Researcher: The target is a DUF5753 domain-containing protein from Streptomonospora nanhaiensis: MPDEWRDFIKLERSARCIRDRAGEVVPGLLQSPLYARTIYRRADRGAPDQRIEALVSARTDRLRHLREGTALCCVIDETILRRPIGSVDVMIDQLEHLQRLCSDPLIQVNIVPYDAPGRPVVQGAFRVMTLDAGRQVAHVDHCLGESVVSRLEDVQQCLTWFGELQSEALPPGASLDLIDRIRRELSDG

The starting minibinder is: NRRRDEALESFEFAYRLFKKNGSKKLLKLLDKAYKEFEYNDLSDEELDDMKFYLSSFVDRFISFFR

Folding the sequences together gives this model.
Amino acid sequence: MPDEWRDFIKLERSARCIRDRAGEVVPGLLQSPLYARTIYRRADRGAPDQRIEALVSARTDRLRHLREGTALCCVIDETILRRPIGSVDVMIDQLEHLQRLCSDPLIQVNIVPYDAPGRPVVQGAFRVMTLDAGRQVAHVDHCLGESVVSRLEDVQQCLTWFGELQSEALPPGASLDLIDRIRRELSDG
Amino acid sequence: NRRRDEALESFEFAYRLFKKNGSKKLLKLLDKAYKEFEYNDLSDEELDDMKFYLSSFVDRFISFFR
């Protein structure tokens, strides 16, 4: 594999902690197969079903291949959970998937409420991975591709933003209550 | 080999997506991975790693452009 791709695989698989700030959709590691399938189909409506299912299968396998004991901490804006991806049923399925995943103590989800009073201005998706010996790297997507960021100043900036986002988010218990409330609202209609 | 077939489908998805929307840099990166995939007898573990890599690469791209 090319060095860039080997580094990405090594980073995710060797991380002891993954901090993930969602952008436009639920973080990939937390997506249900149905939610992921809907996104992939929208990206290429003409692709054969088997091609879509290969990507969905890879997505569902990815969480299981994290290093044992890895903590996954995700910050998700409430607006992401309310933005429709496909039908109401797709969204309900995704919300139930989040509820199931959060029974694992290694998976923490914090929801930033729509009306958070100190809402940070940070808009983009990013991830910070903590490796052995305290080494940290950031991963940032952009319109020309992706970047693995290891410059200390830039990683520290991402950690500062993540902390600010968490401080405006609901704690885990209240976040789960909000997820359940949104799910019930969609079910009622 | 089912794993190899799934990796190939993931390459085809990525190529179609990146030709439509991606940069020449992204296509060159995809070409390097494809050559490694084509010219090596990858183990089942290496095929799974390749599928994860392609899935994550595609996801990051799709998330940005949506």

Every structure and binding effect discussed here is computed, not measured.

In the first trial, is F57->L predicted to hurt binding? Binder F57, in helix 3, has no steady target contact.

Modeller: No, it is predicted to help greatly, and the variant becomes the parent sequence. L57 makes no steady contact either, and binder K25 replaces L26 against target L144. The contacts don't explain the gain.

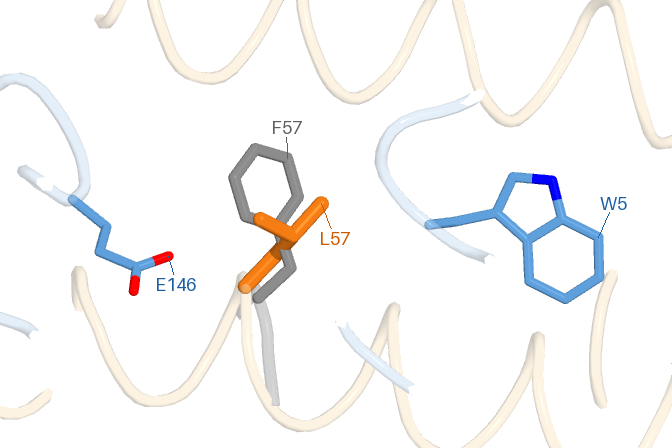
F57->L near target W5 and E146, with the old side chain gray, the new one orange and target residues blue. Each close-up shows one of several predicted models, with close polar atoms joined by dashes; the discussion ignores those that don't recur across predictions.

Researcher: Binder E12 rests against target R51, and binder F64 against target D141 and H142. Are E12->Q and F64->K together expected to increase affinity?

Modeller: No; a large decrease is expected, with no reliable placement of the binder. Removing a negative charge beside an arginine could matter, but either swap may be responsible.

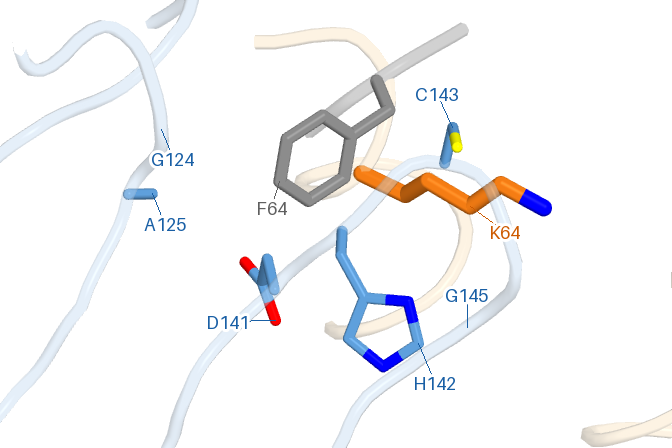
F64->K near target D141, H142 and C143.

Researcher: Binder F13, in helix 1, nestles among target Y40, D44, A47, R51, I52 and L55, while binder E45 forms a salt bridge with target R13. Would F13->Y with E45->D make the binder better?

Modeller: Probably not; it looks far worse. Y13 hydrogen-bonds to target D44 but loses Y40, A47 and I52, and the shorter D45 makes no steady contact. This trial cannot separate those losses.

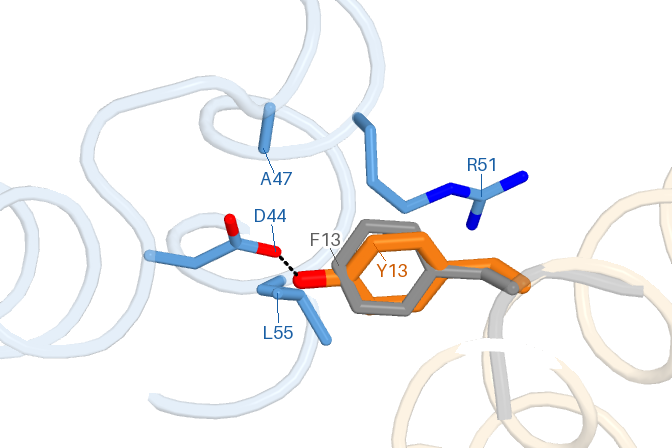
F13->Y near target D44, A47, R51 and L55, with the old binder laid onto the new pose.

Researcher: Does F13->Y alone, in that same pocket, hurt predicted binding?

Modeller: Yes, severely. Y13 again bonds to target D44 and leaves Y40 and I52, while binder E6 and E9 lose their packing. The added hydroxyl apparently keeps the ring from settling into a largely hydrophobic pocket, and one hydrogen bond doesn't compensate.

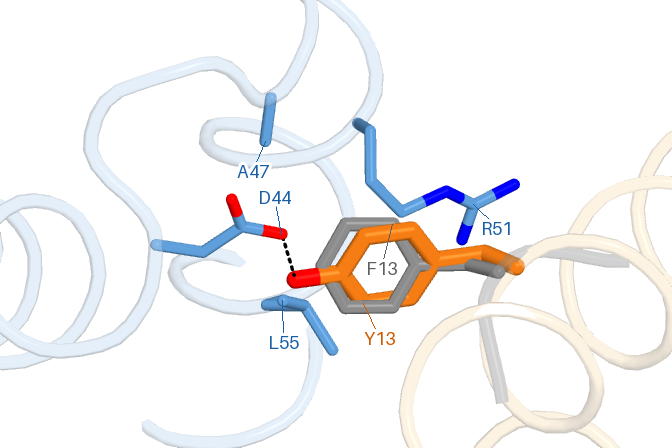
F13->Y alone near target D44, A47, R51 and L55, with the old binder laid onto the new pose.

Researcher: Binder E45 pairs with target R13, and binder I62 lies against target I39, Y40 and A43. Are E45->G and I62->R expected to raise affinity?

Modeller: No; a steep drop is expected, and no dependable pose emerges. Arginine would put a charge on a hydrophobic patch, and glycine could loosen helix 3. Either might contribute.

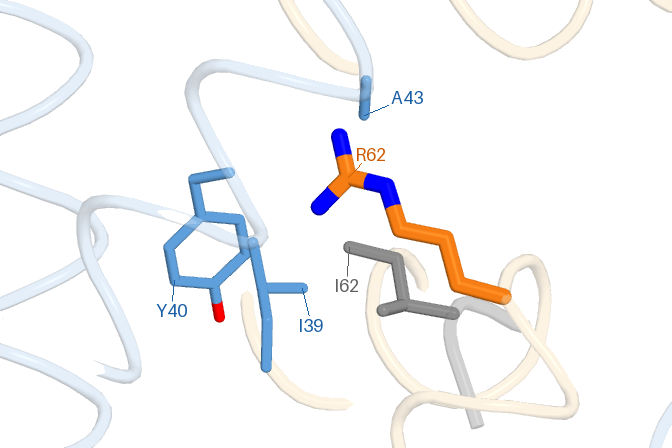
I62->R near target I39, Y40 and A43.

Researcher: Would E45->S, changing just that partner of target R13, improve the binder?

Modeller: Probably not; it looks unchanged, so the parent sequence stays. S45 has no steady contact, which suggests the salt bridge is dispensable. That casts suspicion on I62->R in the previous trial, though glycine isn't cleared.

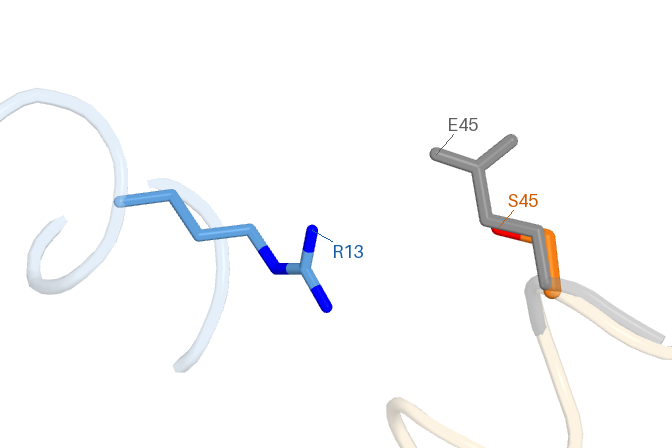
E45->S near target R13.

Researcher: Binder S10 only grazes target A54 and L55. Is S10->E predicted to hurt binding?

Modeller: Yes, badly; the binder no longer has a convincing placement. A long, charged side chain probably fits poorly so close to those nonpolar residues.

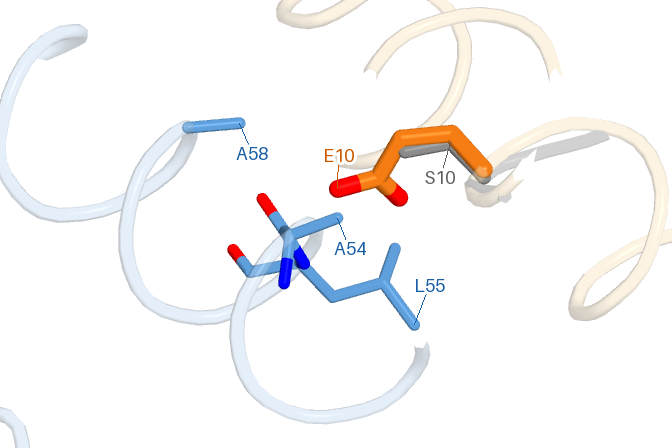
S10->E near target A54, L55 and A58, with the variant laid onto the earlier pose.

Researcher: Binder S56 touches target F8, and binder F64 still lies against target D141 and H142. Is S56->E with F64->K expected to increase affinity?

Modeller: Yes, a large increase is expected, and both enter the parent sequence. E56 keeps the F8 contact and forms salt bridges with target R62 and R127. K64 pairs with target D141 and hydrogen-bonds to the H142 backbone. Both match nearby charges, so neither gets sole credit. Lysine is evidently acceptable here, making E12->Q the likelier cause of the earlier loss.

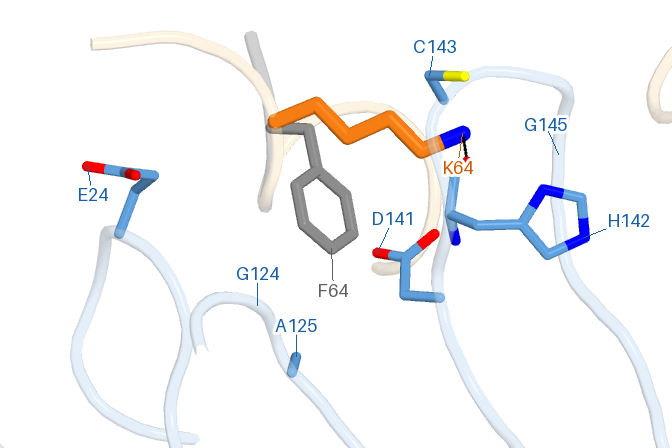
F64->K near target E24, D141 and H142.

Researcher: Binder K25 now hydrogen-bonds to the backbone of target E146, and binder F13 occupies its usual pocket. Would F13->Y with K25->E make a better binder?

Modeller: Probably not; it looks much worse, with no trustworthy pose. Glutamate cannot donate that hydrogen bond and might be repelled by target E146, but the tyrosine is already suspect.

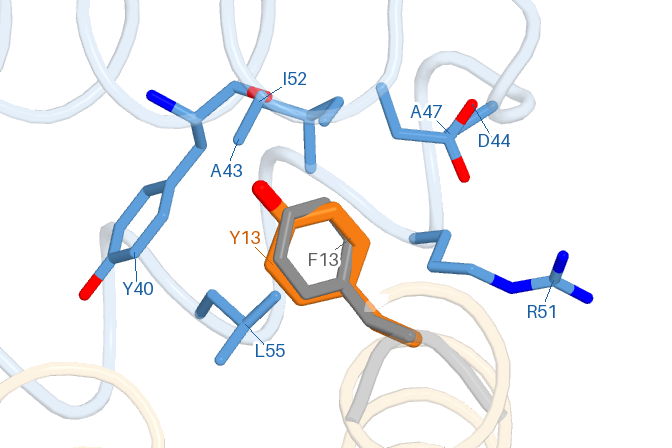
F13->Y near target Y40, D44, I52 and L55, with the variant laid onto the earlier pose.

Researcher: Does F13->Y by itself, at that pocket, hurt this parent sequence's predicted binding?

Modeller: Yes, heavily. Y13 bonds to target D44 and still touches A47 and R51, but loses Y40, I52 and L55. The gains in helix 3 don't seem to relax the preference for a nonpolar ring.

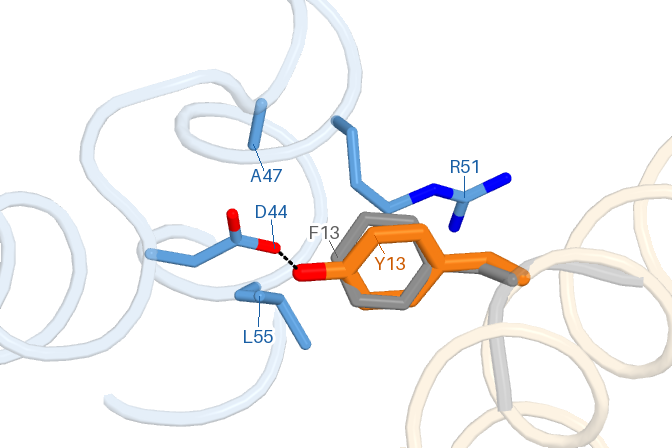
F13->Y near target D44, A47, R51 and L55, with the old binder laid onto the new pose.

Researcher: Binder E36, in helix 2, touches target W5 and pairs with R6, but sits near the like-charged D3. Is E36->Q expected to increase affinity?

Modeller: No; a large decrease is expected. Q36 touches only target D3. The salt bridge and tryptophan contact appear to be worth more than relief from the repulsion.

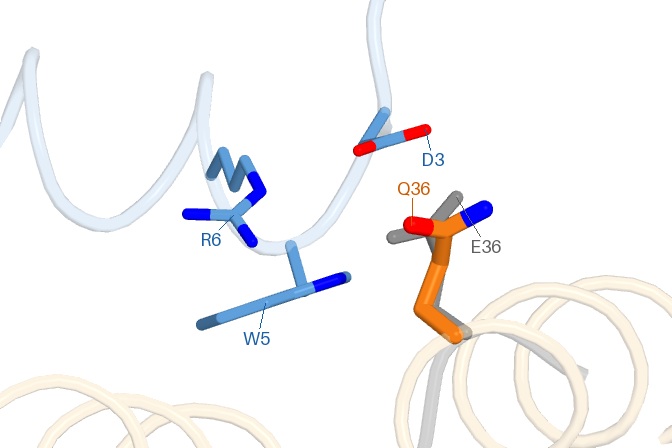
E36->Q near target D3, W5 and R6.

Researcher: Binder D48, in helix 3, has no steady target contact. Would D48->Q make the binder better?

Modeller: Probably not; it looks about the same and isn't kept. Q48 just brushes target H65, and binder I62 loses contact with target A43. Position 48 seems peripheral.

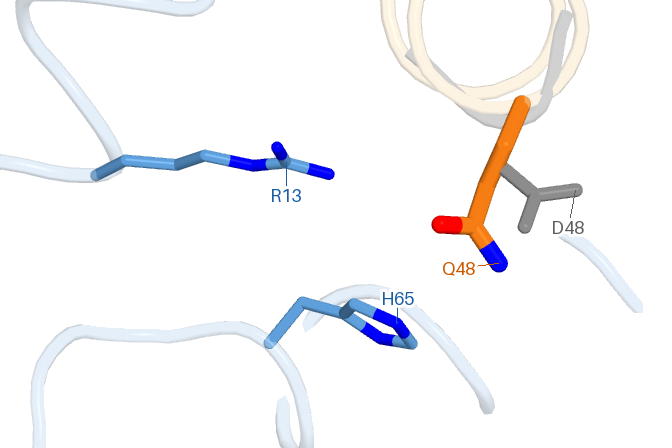
D48->Q near target R13 and H65.

Researcher: Binder S10 now rests on target L55, and binder E36 remains beside target D3, W5 and R6. Are S10->P and E36->R predicted to hurt binding?

Modeller: Yes, they are predicted to weaken it. P10 contacts target A54 and L55, while R36 keeps W5 and pairs with D3. However, binder positions 36 and 46 both lose their salt bridges to target R6. That could be the cost, or proline could be straining helix 1.

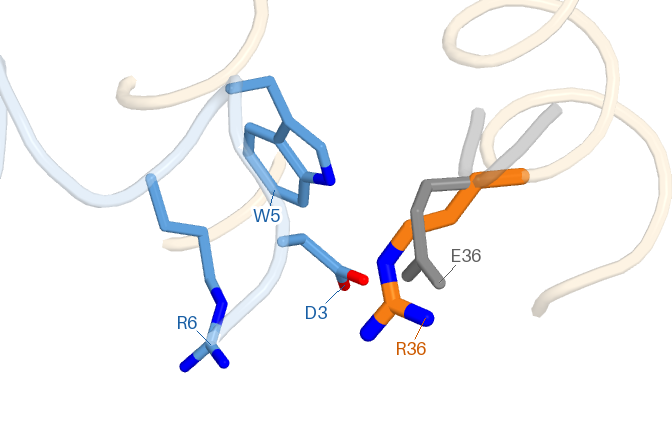
E36->R near target D3, W5 and R6.

Researcher: Binder E56 touches target F8 and pairs with R62 and R127, while binder V58 sits against target Y40. Are E56->L and V58->M expected to raise affinity?

Modeller: No; a sharp fall is expected, and the binder's position becomes uncertain. Leucine cannot form those salt bridges, and methionine may crowd target Y40. Their effects can't be separated.

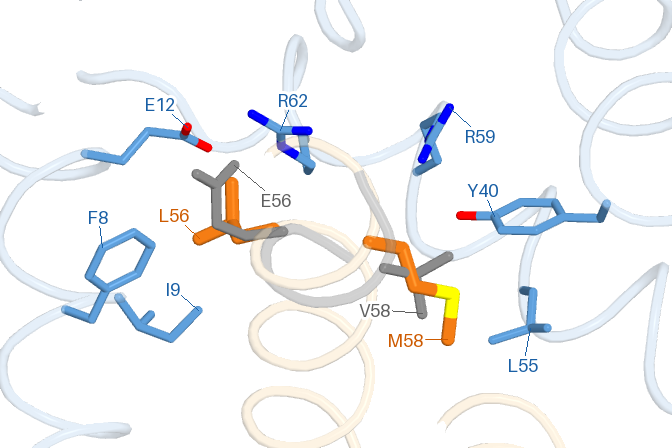
E56->L and V58->M near target F8, Y40 and R62.

Researcher: Binder E9 lies along target Q50 and R51, forming a salt bridge with the arginine. Would E9->T improve the binder?

Modeller: Probably not; it looks far worse, without a credible pose. Threonine lacks glutamate's reach and charge and is less suited to helices, so this likely removes an anchor of helix 1.

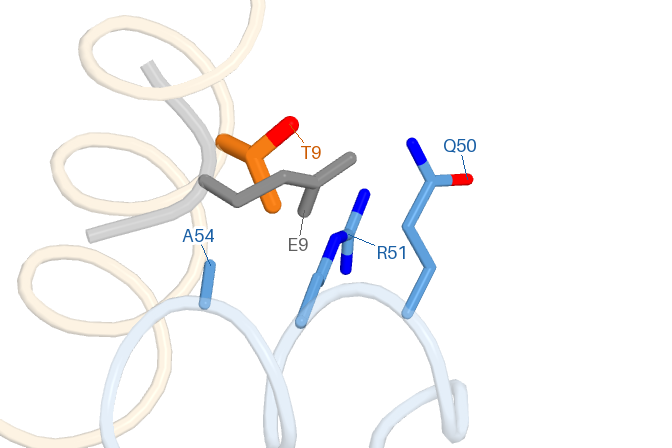
E9->T near target Q50, R51 and A54.

Researcher: Binder K51 makes glancing contact with target A58, and the binder's terminal R66 touches target E24. Do K51->R and R66->I hurt predicted binding?

Modeller: No, they are predicted to help, and both join the parent sequence. Binder R51 rests on target A58, hydrogen-bonds to S57 and pairs with D61, plausibly thanks to arginine's reach and extra hydrogen-bond donors. The backbone of I66 bonds to target R83, where isoleucine also avoids a like charge. The gain belongs to the pair, and comes despite binder E56 losing target R127.

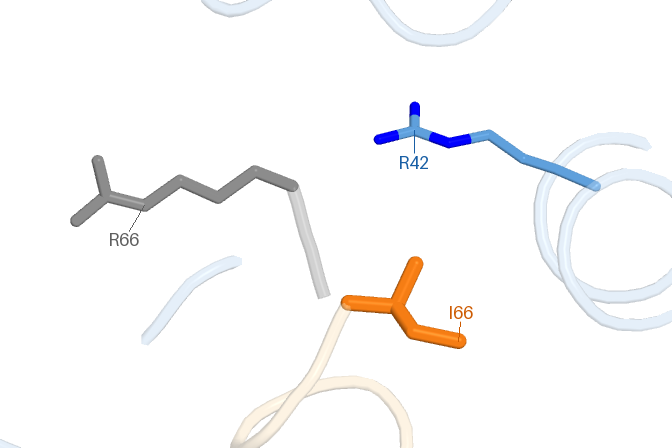
R66->I near target R42, with the old binder laid onto the new pose.

Researcher: Binder R60 lies against target E146 and forms a salt bridge with it. Is R60->K expected to increase affinity?

Modeller: No; essentially no change is expected, so arginine stays. K60 still touches target E146 without the salt bridge, suggesting that pairing adds little.

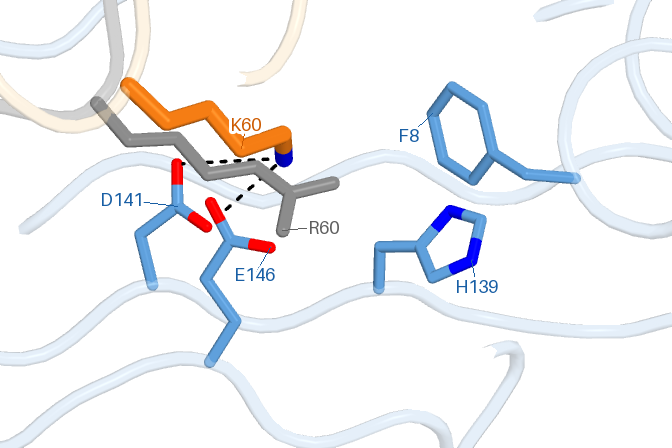
R60->K near target H139, D141 and E146.

Researcher: Which design is best overall, and what does this target want?

Modeller: The best carries F57->L, S56->E, F64->K, K51->R and R66->I, and is predicted to bind far better than the start: NRRRDEALESFEFAYRLFKKNGSKKLLKLLDKAYKEFEYNDLSDEELDDMRFYLSELVDRFISKFI

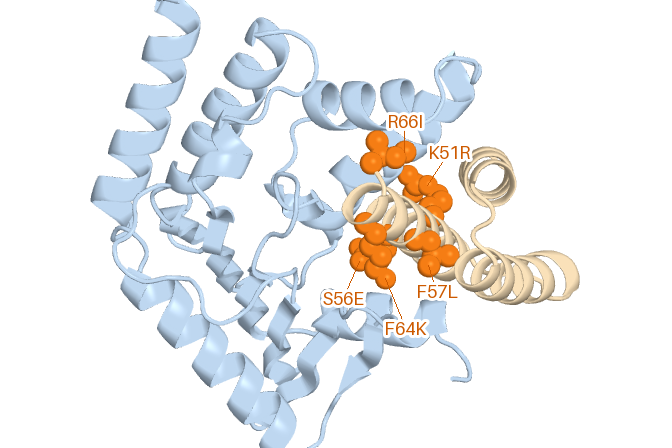
The final complex, target pale blue and binder pale orange, with changed side chains as orange spheres.

Modeller: The predictions favor a nonpolar ring at binder position 13, against target Y40, I52 and L55, and probably a hydrophobic residue at 62, against target I39, Y40 and A43. They favor binder glutamates facing target arginines: E9 at R51 and E36 at R6, with less direct support for E12 at R51 and E56 at R62. Leucine is preferred to phenylalanine at binder position 57, for unclear reasons.

Binder R51, K64 and I66 are supported only as members of pairs, and K64 is no longer among the final design's contacts. Binder positions 45, 48 and 60 tolerate serine, glutamine and lysine, respectively. The predictions disfavor tyrosine at 13, glutamate at 10, and removing the negative charge at 9 or 36.